The target is the protein with UniProt accession Q9SJ74, or a portion of it: QQASIAWTYHPHNATLDLCFFGTFISPSGWVGWGINPDSPAQMTGSRVLIAFPDPNSGQLILLPYVLDSSVKLQKGPLLSRPLDLVRLSSSSASLYGGKMATIRNGASVQIYASVKLSSNNTKIHHVWNRG

The starting binder is a nanobody of 123 residues: EVQLVESGGGLVQPGGSLRLSCAASGFTFSSYAMSWVRQAPGKGLEWIGRISTSGSTSYNPSLKSLVTISRDNSKNTLYLQMNSLRAEDTATYYCAREESSGSQYFVEQPDYWGQGTTVTVSS

Here is the predicted structure of the unmutated complex.
Amino acid sequence: QQASIAWTYHPHNATLDLCFFGTFISPSGWVGWGINPDSPAQMTGSRVLIAFPDPNSGQLILLPYVLDSSVKLQKGPLLSRPLDLVRLSSSSASLYGGKMATIRNGASVQIYASVKLSSNNTKIHHVWNRG
Amino acid sequence: EVQLVESGGGLVQPGGSLRLSCAASGFTFSSYAMSWVRQAPGKGLEWIGRISTSGSTSYNPSLKSLVTISRDNSKNTLYLQMNSLRAEDTATYYCAREESSGSQYFVEQPDYWGQGTTVTVSS
């Protein structure tokens, strides 16, 4: 078992509130979770929230990204700066939130987010990775 | 046809315990991860936890100390043990089968649901 999601779905406003559970491979690594509403089964184009140690402070921070070919996710410290976008959306889903809690001296992370569905005919494909 | 039938609900006093069962048929039970979801009256659906094909469990952190999920593949049955029940645990409890699609997904989504069994916690 590498990861899991706890969730609550609210049908009255089509909102899925969720908490992603992840573990770091190493103290200098990263953990990310997100969705790709446009291109199922692909990391490129995914709207993700990534937890990693801030290079300046050393404390865990959570920042939003849209993954493209210029964002290289690999084991070890992140080398690129994220976009400062909190809300990520598409025609089929919108991603909100970005709250983090750490557990067990920073070895595990909980990422809280919300997904609002703008259409009921599209599956939400979750992606995650760590490095 | 896939069927999931929950049982074991009923009235229980606060502080009490209850064990729910989910009888599965129409598919190879041992090949699917399974989950429990609940819905309190007038509220949304809340994921309780899941159990993998190998028996590994994950729980909603708000419920982790109160619930235990287990499975018996020889009986095609999923279980939910609940302890120290409170009034806010009053809900309809659903058994769900998780989709067994693609290896790129770390958490599979429910694809079939039972009809639910109702638990009422009241003095």

The site includes two target strands, one around Trp7 and another around Ile124 that leads into a loop at His126. The binder's framework meets the first through Val37, Leu45, Trp47, Asn60 and Trp113, while its CDR3 loop reaches target Ile5, Ile124, His126 and Val127. Numbering is sequential along each chain and follows no antibody scheme. All structures and shifts in binding described here come from computation, not experiment. Each design is compared with the best so far, called the reference.

## Design 1: Tyr59Leu

Tyr59, in CDR2, only grazes target Phe21. Replacing it with leucine is predicted to be neutral, so the starting binder remains the reference. Leu59 finds no lasting partner, the pose shifts, and binder Trp113 leaves target Trp7. Position 59 probably contributes little.

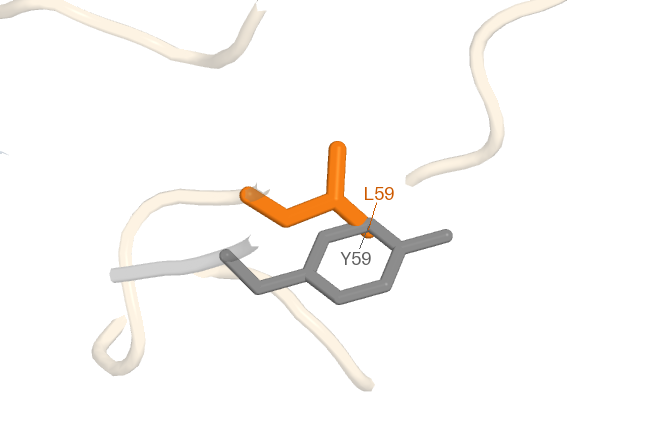
Tyr59Leu is shown with the old side chain gray and the new one orange; target residues, blue in close-ups, are too distant to appear here. Only one of the repeated predictions is pictured each time, with dashes for its possible hydrogen bonds; the text counts only contacts that most of the models share.

## Design 2: Phe106Val

In CDR3, Phe106 rests against target Val127. With valine, predicted affinity is essentially unchanged, and the reference stands. Val106 touches target Ala41 instead, and binder Val107 and Glu108 pick up target Ala3 and Gln2. These gains may offset the loss of binder Trp113's contact with target Trp7.

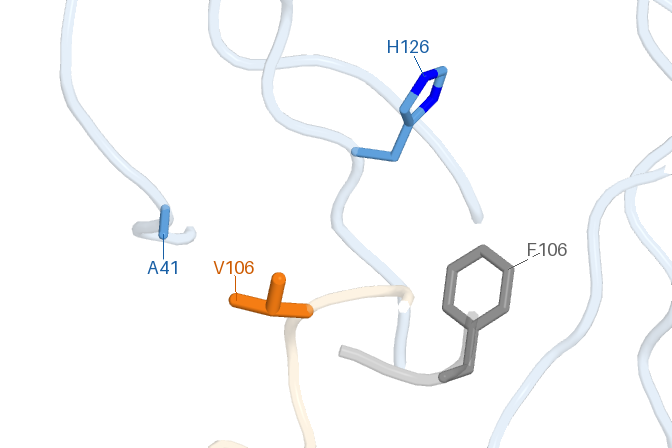
Phe106Val is shown near target Ala41 and His126, with the old binder laid onto the new pose.

## Design 3: Phe106Ile

The same phenylalanine, beside target Val127, now becomes isoleucine. Predicted affinity increases, and this design becomes the reference. Ile106 lies against target Ala41. Its shape may fit better, but valine reaches the same partner, so the contacts alone do not explain the gain.

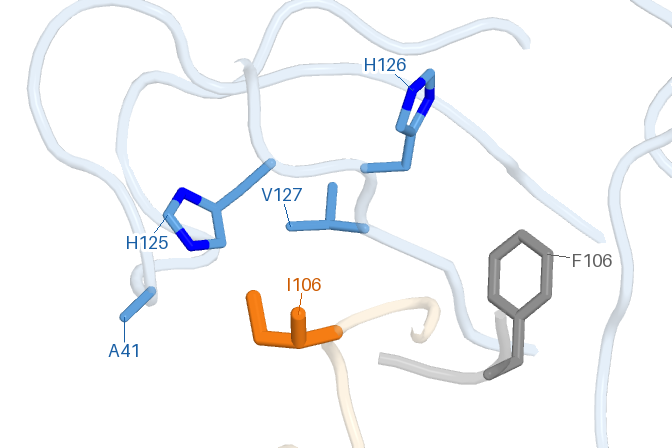
Phe106Ile appears in superposition near target Ala41, His125, His126 and Val127.

## Design 4: Val107Gly

Val107 sits among target Ile5, His126 and Trp128 and shares a backbone hydrogen bond with His126. Glycine makes the modelled interaction much weaker, so valine stays. The binder can no longer be placed reliably. Removing the side chain probably both sacrifices nonpolar packing and loosens the backbone that pairs with the target.

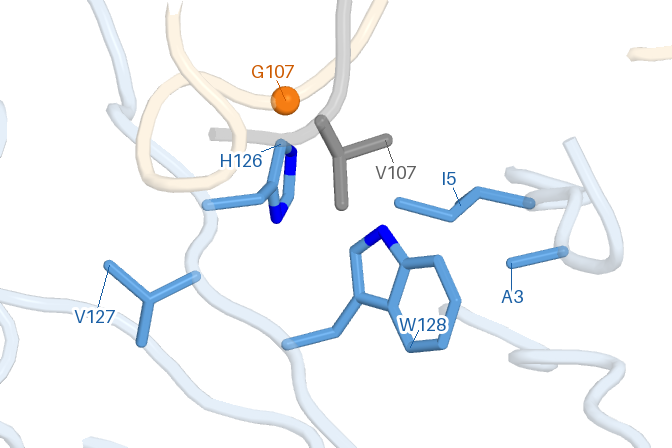
Val107Gly is shown with target Ala3, Ile5, His126, Val127 and Trp128.

## Design 5: Gln109Val

Gln109 forms a hydrogen bond to the backbone of target Ile124. The change to valine is predicted to be strongly deleterious and is dropped. No dependable pose emerges. Valine's side chain cannot make that bond, and it may be too short to find compensating contacts.

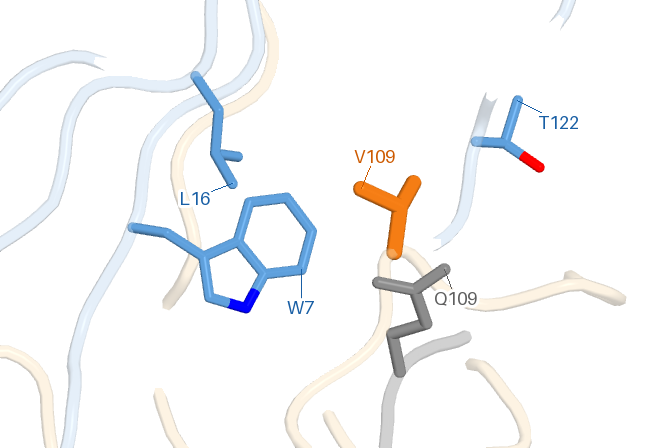
Gln109Val is overlaid near target Trp7, Leu16 and Thr122.

## Design 6: Gln109Leu

Leucine next replaces the glutamine that bonds to target Ile124. Predicted affinity increases sharply, making Phe106Ile + Gln109Leu the reference. Leu109 nestles against target Trp7, Tyr9 and Thr122 and forms a backbone hydrogen bond with Thr122. Being longer than valine, it plausibly reaches an aromatic patch that suits a nonpolar group better than an amide.

The pose also shifts. The backbone of binder Tyr105 switches from target Trp128 to His126, which also bonds to binder Gln104, and Ile106 moves from target Ala41 to Lys123. Some of the gain may come from this realignment.

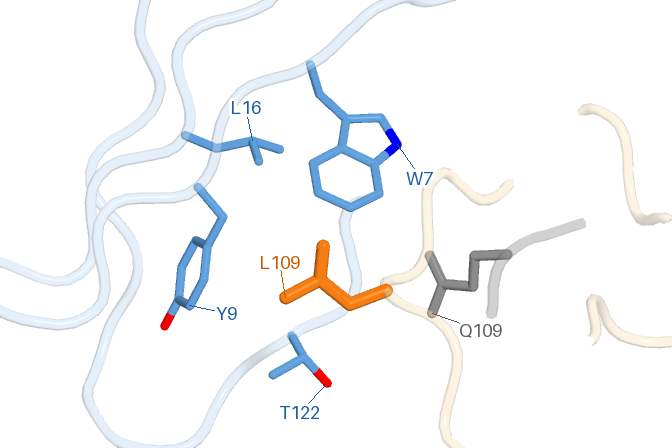
Gln109Leu is overlaid near target Trp7, Tyr9, Leu16 and Thr122.

## Design 7: Ile106Gln

Ile106 now leans on target Lys123 and His125. Glutamine is predicted to be harmless but offers no advantage, so isoleucine remains. Gln106 touches His125 and hydrogen-bonds to it, suggesting that a polar contact can substitute for some packing here.

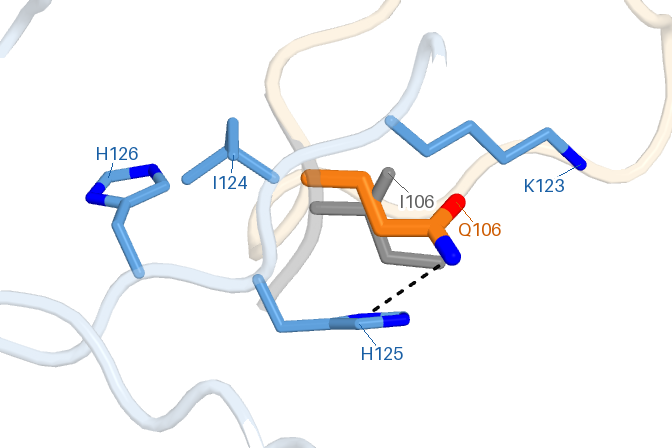
Ile106Gln is shown beside target Lys123 through His126.

## Design 8: Val107Leu

In the reference, Val107 contacts target Ile5 and His126 and pairs with the backbone of Ile124. Leucine leaves the modelled interaction about as strong and is not adopted. It keeps those contacts and adds packing against Ile124, while binder Gly102 bonds to target Gln2. Binder Ile106, however, loses target His125, which may cancel the benefit.

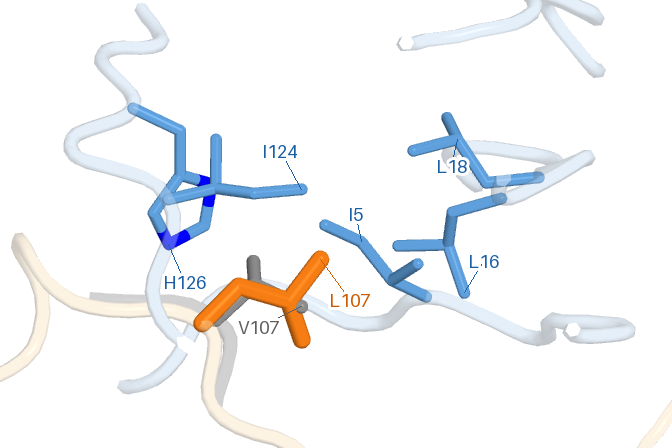
Val107Leu is shown among target Ile5, Leu16, Leu18, Ile124 and His126.

## Design 9: Glu108Tyr

Glu108 lies along target Lys123 and forms a salt bridge with it. The tyrosine design underperforms badly in silico and is set aside. Its placement on the target is uncertain. Lost charge pairing could contribute, as could difficulty accommodating a bulky ring; this change does not separate the two.

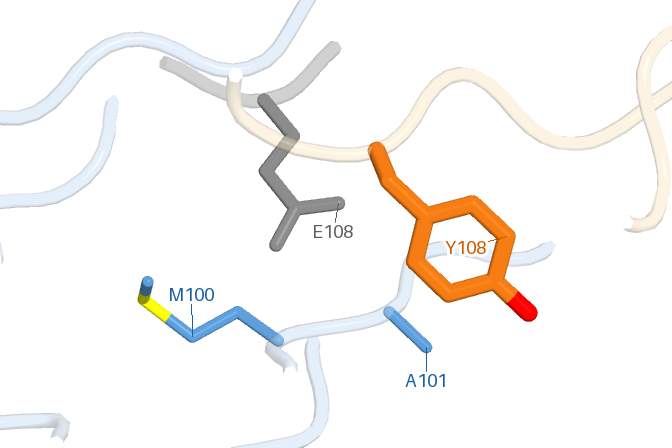
Glu108Tyr appears in superposition near target Met100 and Ala101.

## Design 10: Ile106Asp

Aspartate takes the place of Ile106, the neighbor of target Lys123 and His125. Predicted affinity decreases steeply, and the reference holds. The model settles on no convincing complex, despite the chance of pairing with lysine. A short, charged side chain may pay too much for shedding water here.

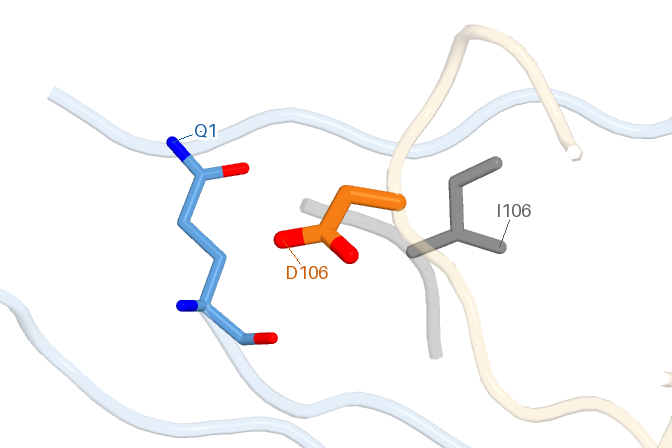
Ile106Asp appears in superposition near target Gln1.

## Design 11: Val107Ile

Val107, against target Ile5 and His126, grows by one carbon to isoleucine. The modelled interaction gets stronger, and the change joins the reference. Ile107 keeps both partners and the backbone bond to target Ile124, and also reaches target Leu18. Unlike leucine, it retains valine's strand-favoring beta branch, which may steady the backbone while the extra carbon fills space.

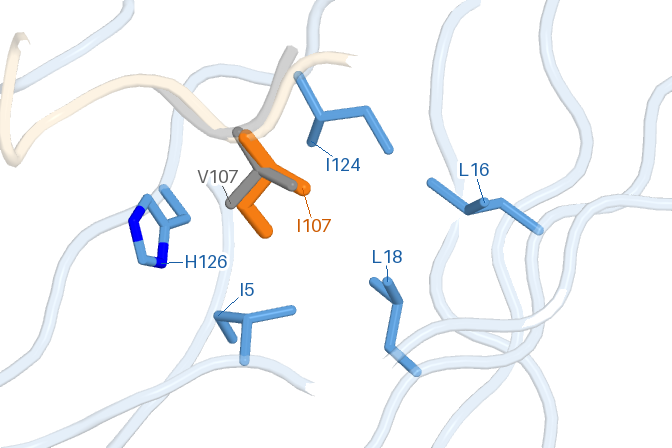
Val107Ile is shown among target Ile5, Leu16, Leu18, Ile124 and His126.

## Design 12: Glu108Gln

In this reference, Glu108 touches target Lys123 without a salt bridge. Glutamine is predicted to be neutral, and glutamate is retained. Gln108 preserves the contact, and binder Tyr105 gains target Ala41. Charge seems dispensable here, making bulk or shape the likelier problem with tyrosine.

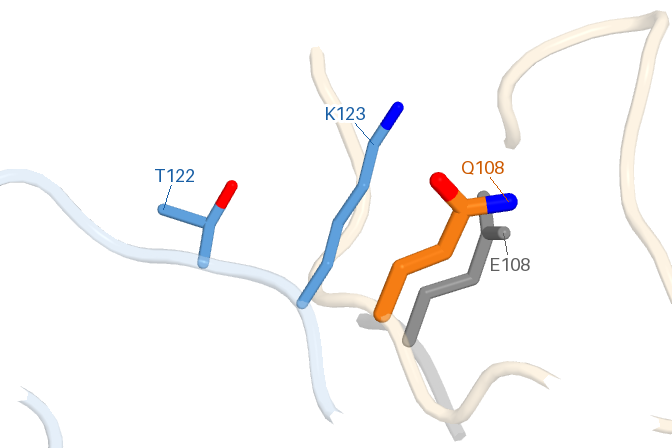
Glu108Gln is shown beside target Thr122 and Lys123.

## Design 13: Tyr105Ser

Tyr105 holds target His126 through a hydrogen bond between backbones. Serine leaves predicted affinity about level, so the reference is unchanged. The bond survives, which suggests that the ring matters little. Elsewhere, binder Glu99 gains target Lys123, while binder Trp47 and Pro110 lose target Ala6 and Trp7, respectively.

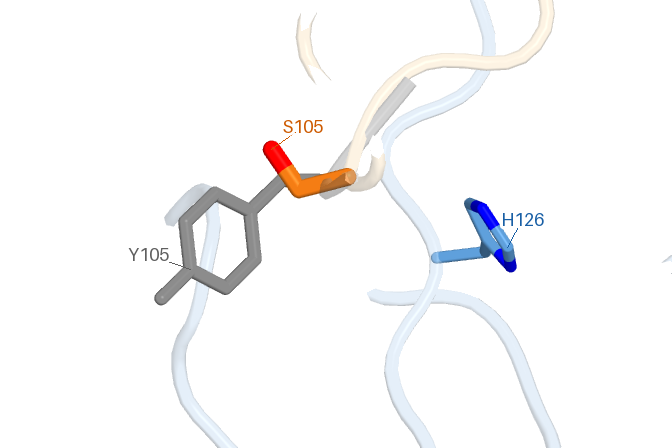
Tyr105Ser is shown beside target His126.

## Design 14: Ile106Phe

Ile106, still against target Lys123 and His125, returns to phenylalanine. This is predicted to be harmful, and isoleucine is kept. Phe106 retains both partners and adds target Pro40, while binder Gln104 gains target Gln1. Binder Lys64 also approaches target Arg104, a possible repulsion, but the contacts do not clearly explain the decline.

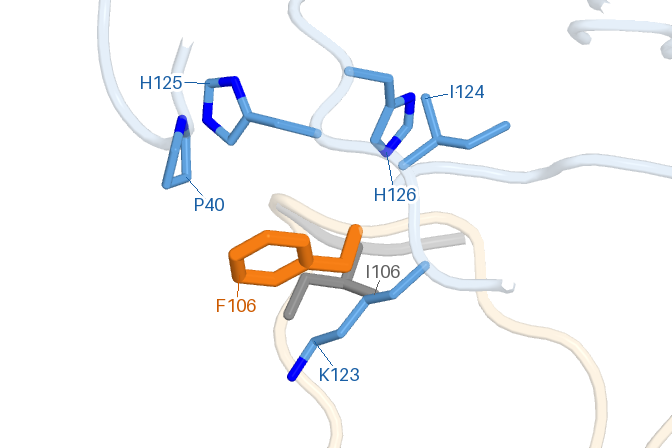
Ile106Phe is shown with target Pro40 and Lys123 through His126.

## What the predictions favor

The best design carries Phe106Ile + Val107Ile + Gln109Leu: EVQLVESGGGLVQPGGSLRLSCAASGFTFSSYAMSWVRQAPGKGLEWIGRISTSGSTSYNPSLKSLVTISRDNSKNTLYLQMNSLRAEDTATYYCAREESSGSQYIIELPDYWGQGTTVTVSS

It far outperforms the starting binder in silico, although confidence in its modelled interface is only moderate.

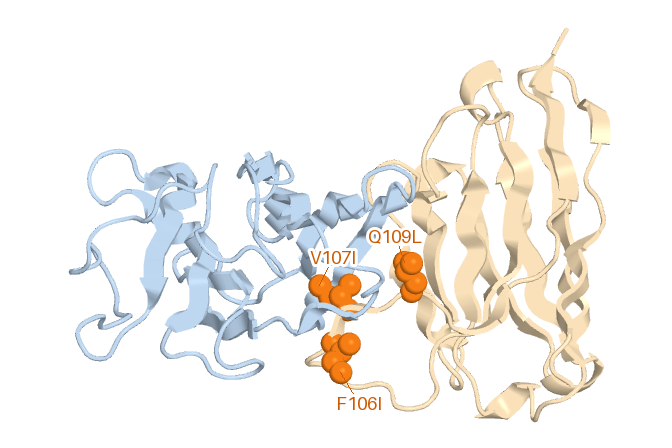
The final complex shows the target in pale blue, the binder in pale orange, and the side chains from Phe106Ile + Val107Ile + Gln109Leu as orange spheres.

The predictions favor a binder that pairs its backbone with two stretches of the target: framework Leu45 and Trp47 with target Tyr9 and Trp7, and CDR3 positions 105 and 107 with target His126 and Ile124. Nonpolar side chains complete the fit, with isoleucine preferred at 107 against target Ile5 and Leu18, and leucine at 109 against target Trp7 and Tyr9.

Other binder positions allow more choice: isoleucine or glutamine at 106, glutamate or glutamine at 108, and tyrosine or serine at 105. The predictions disfavor phenylalanine at 106 and weigh heavily against aspartate at 106, glycine at 107, tyrosine at 108 and valine at 109.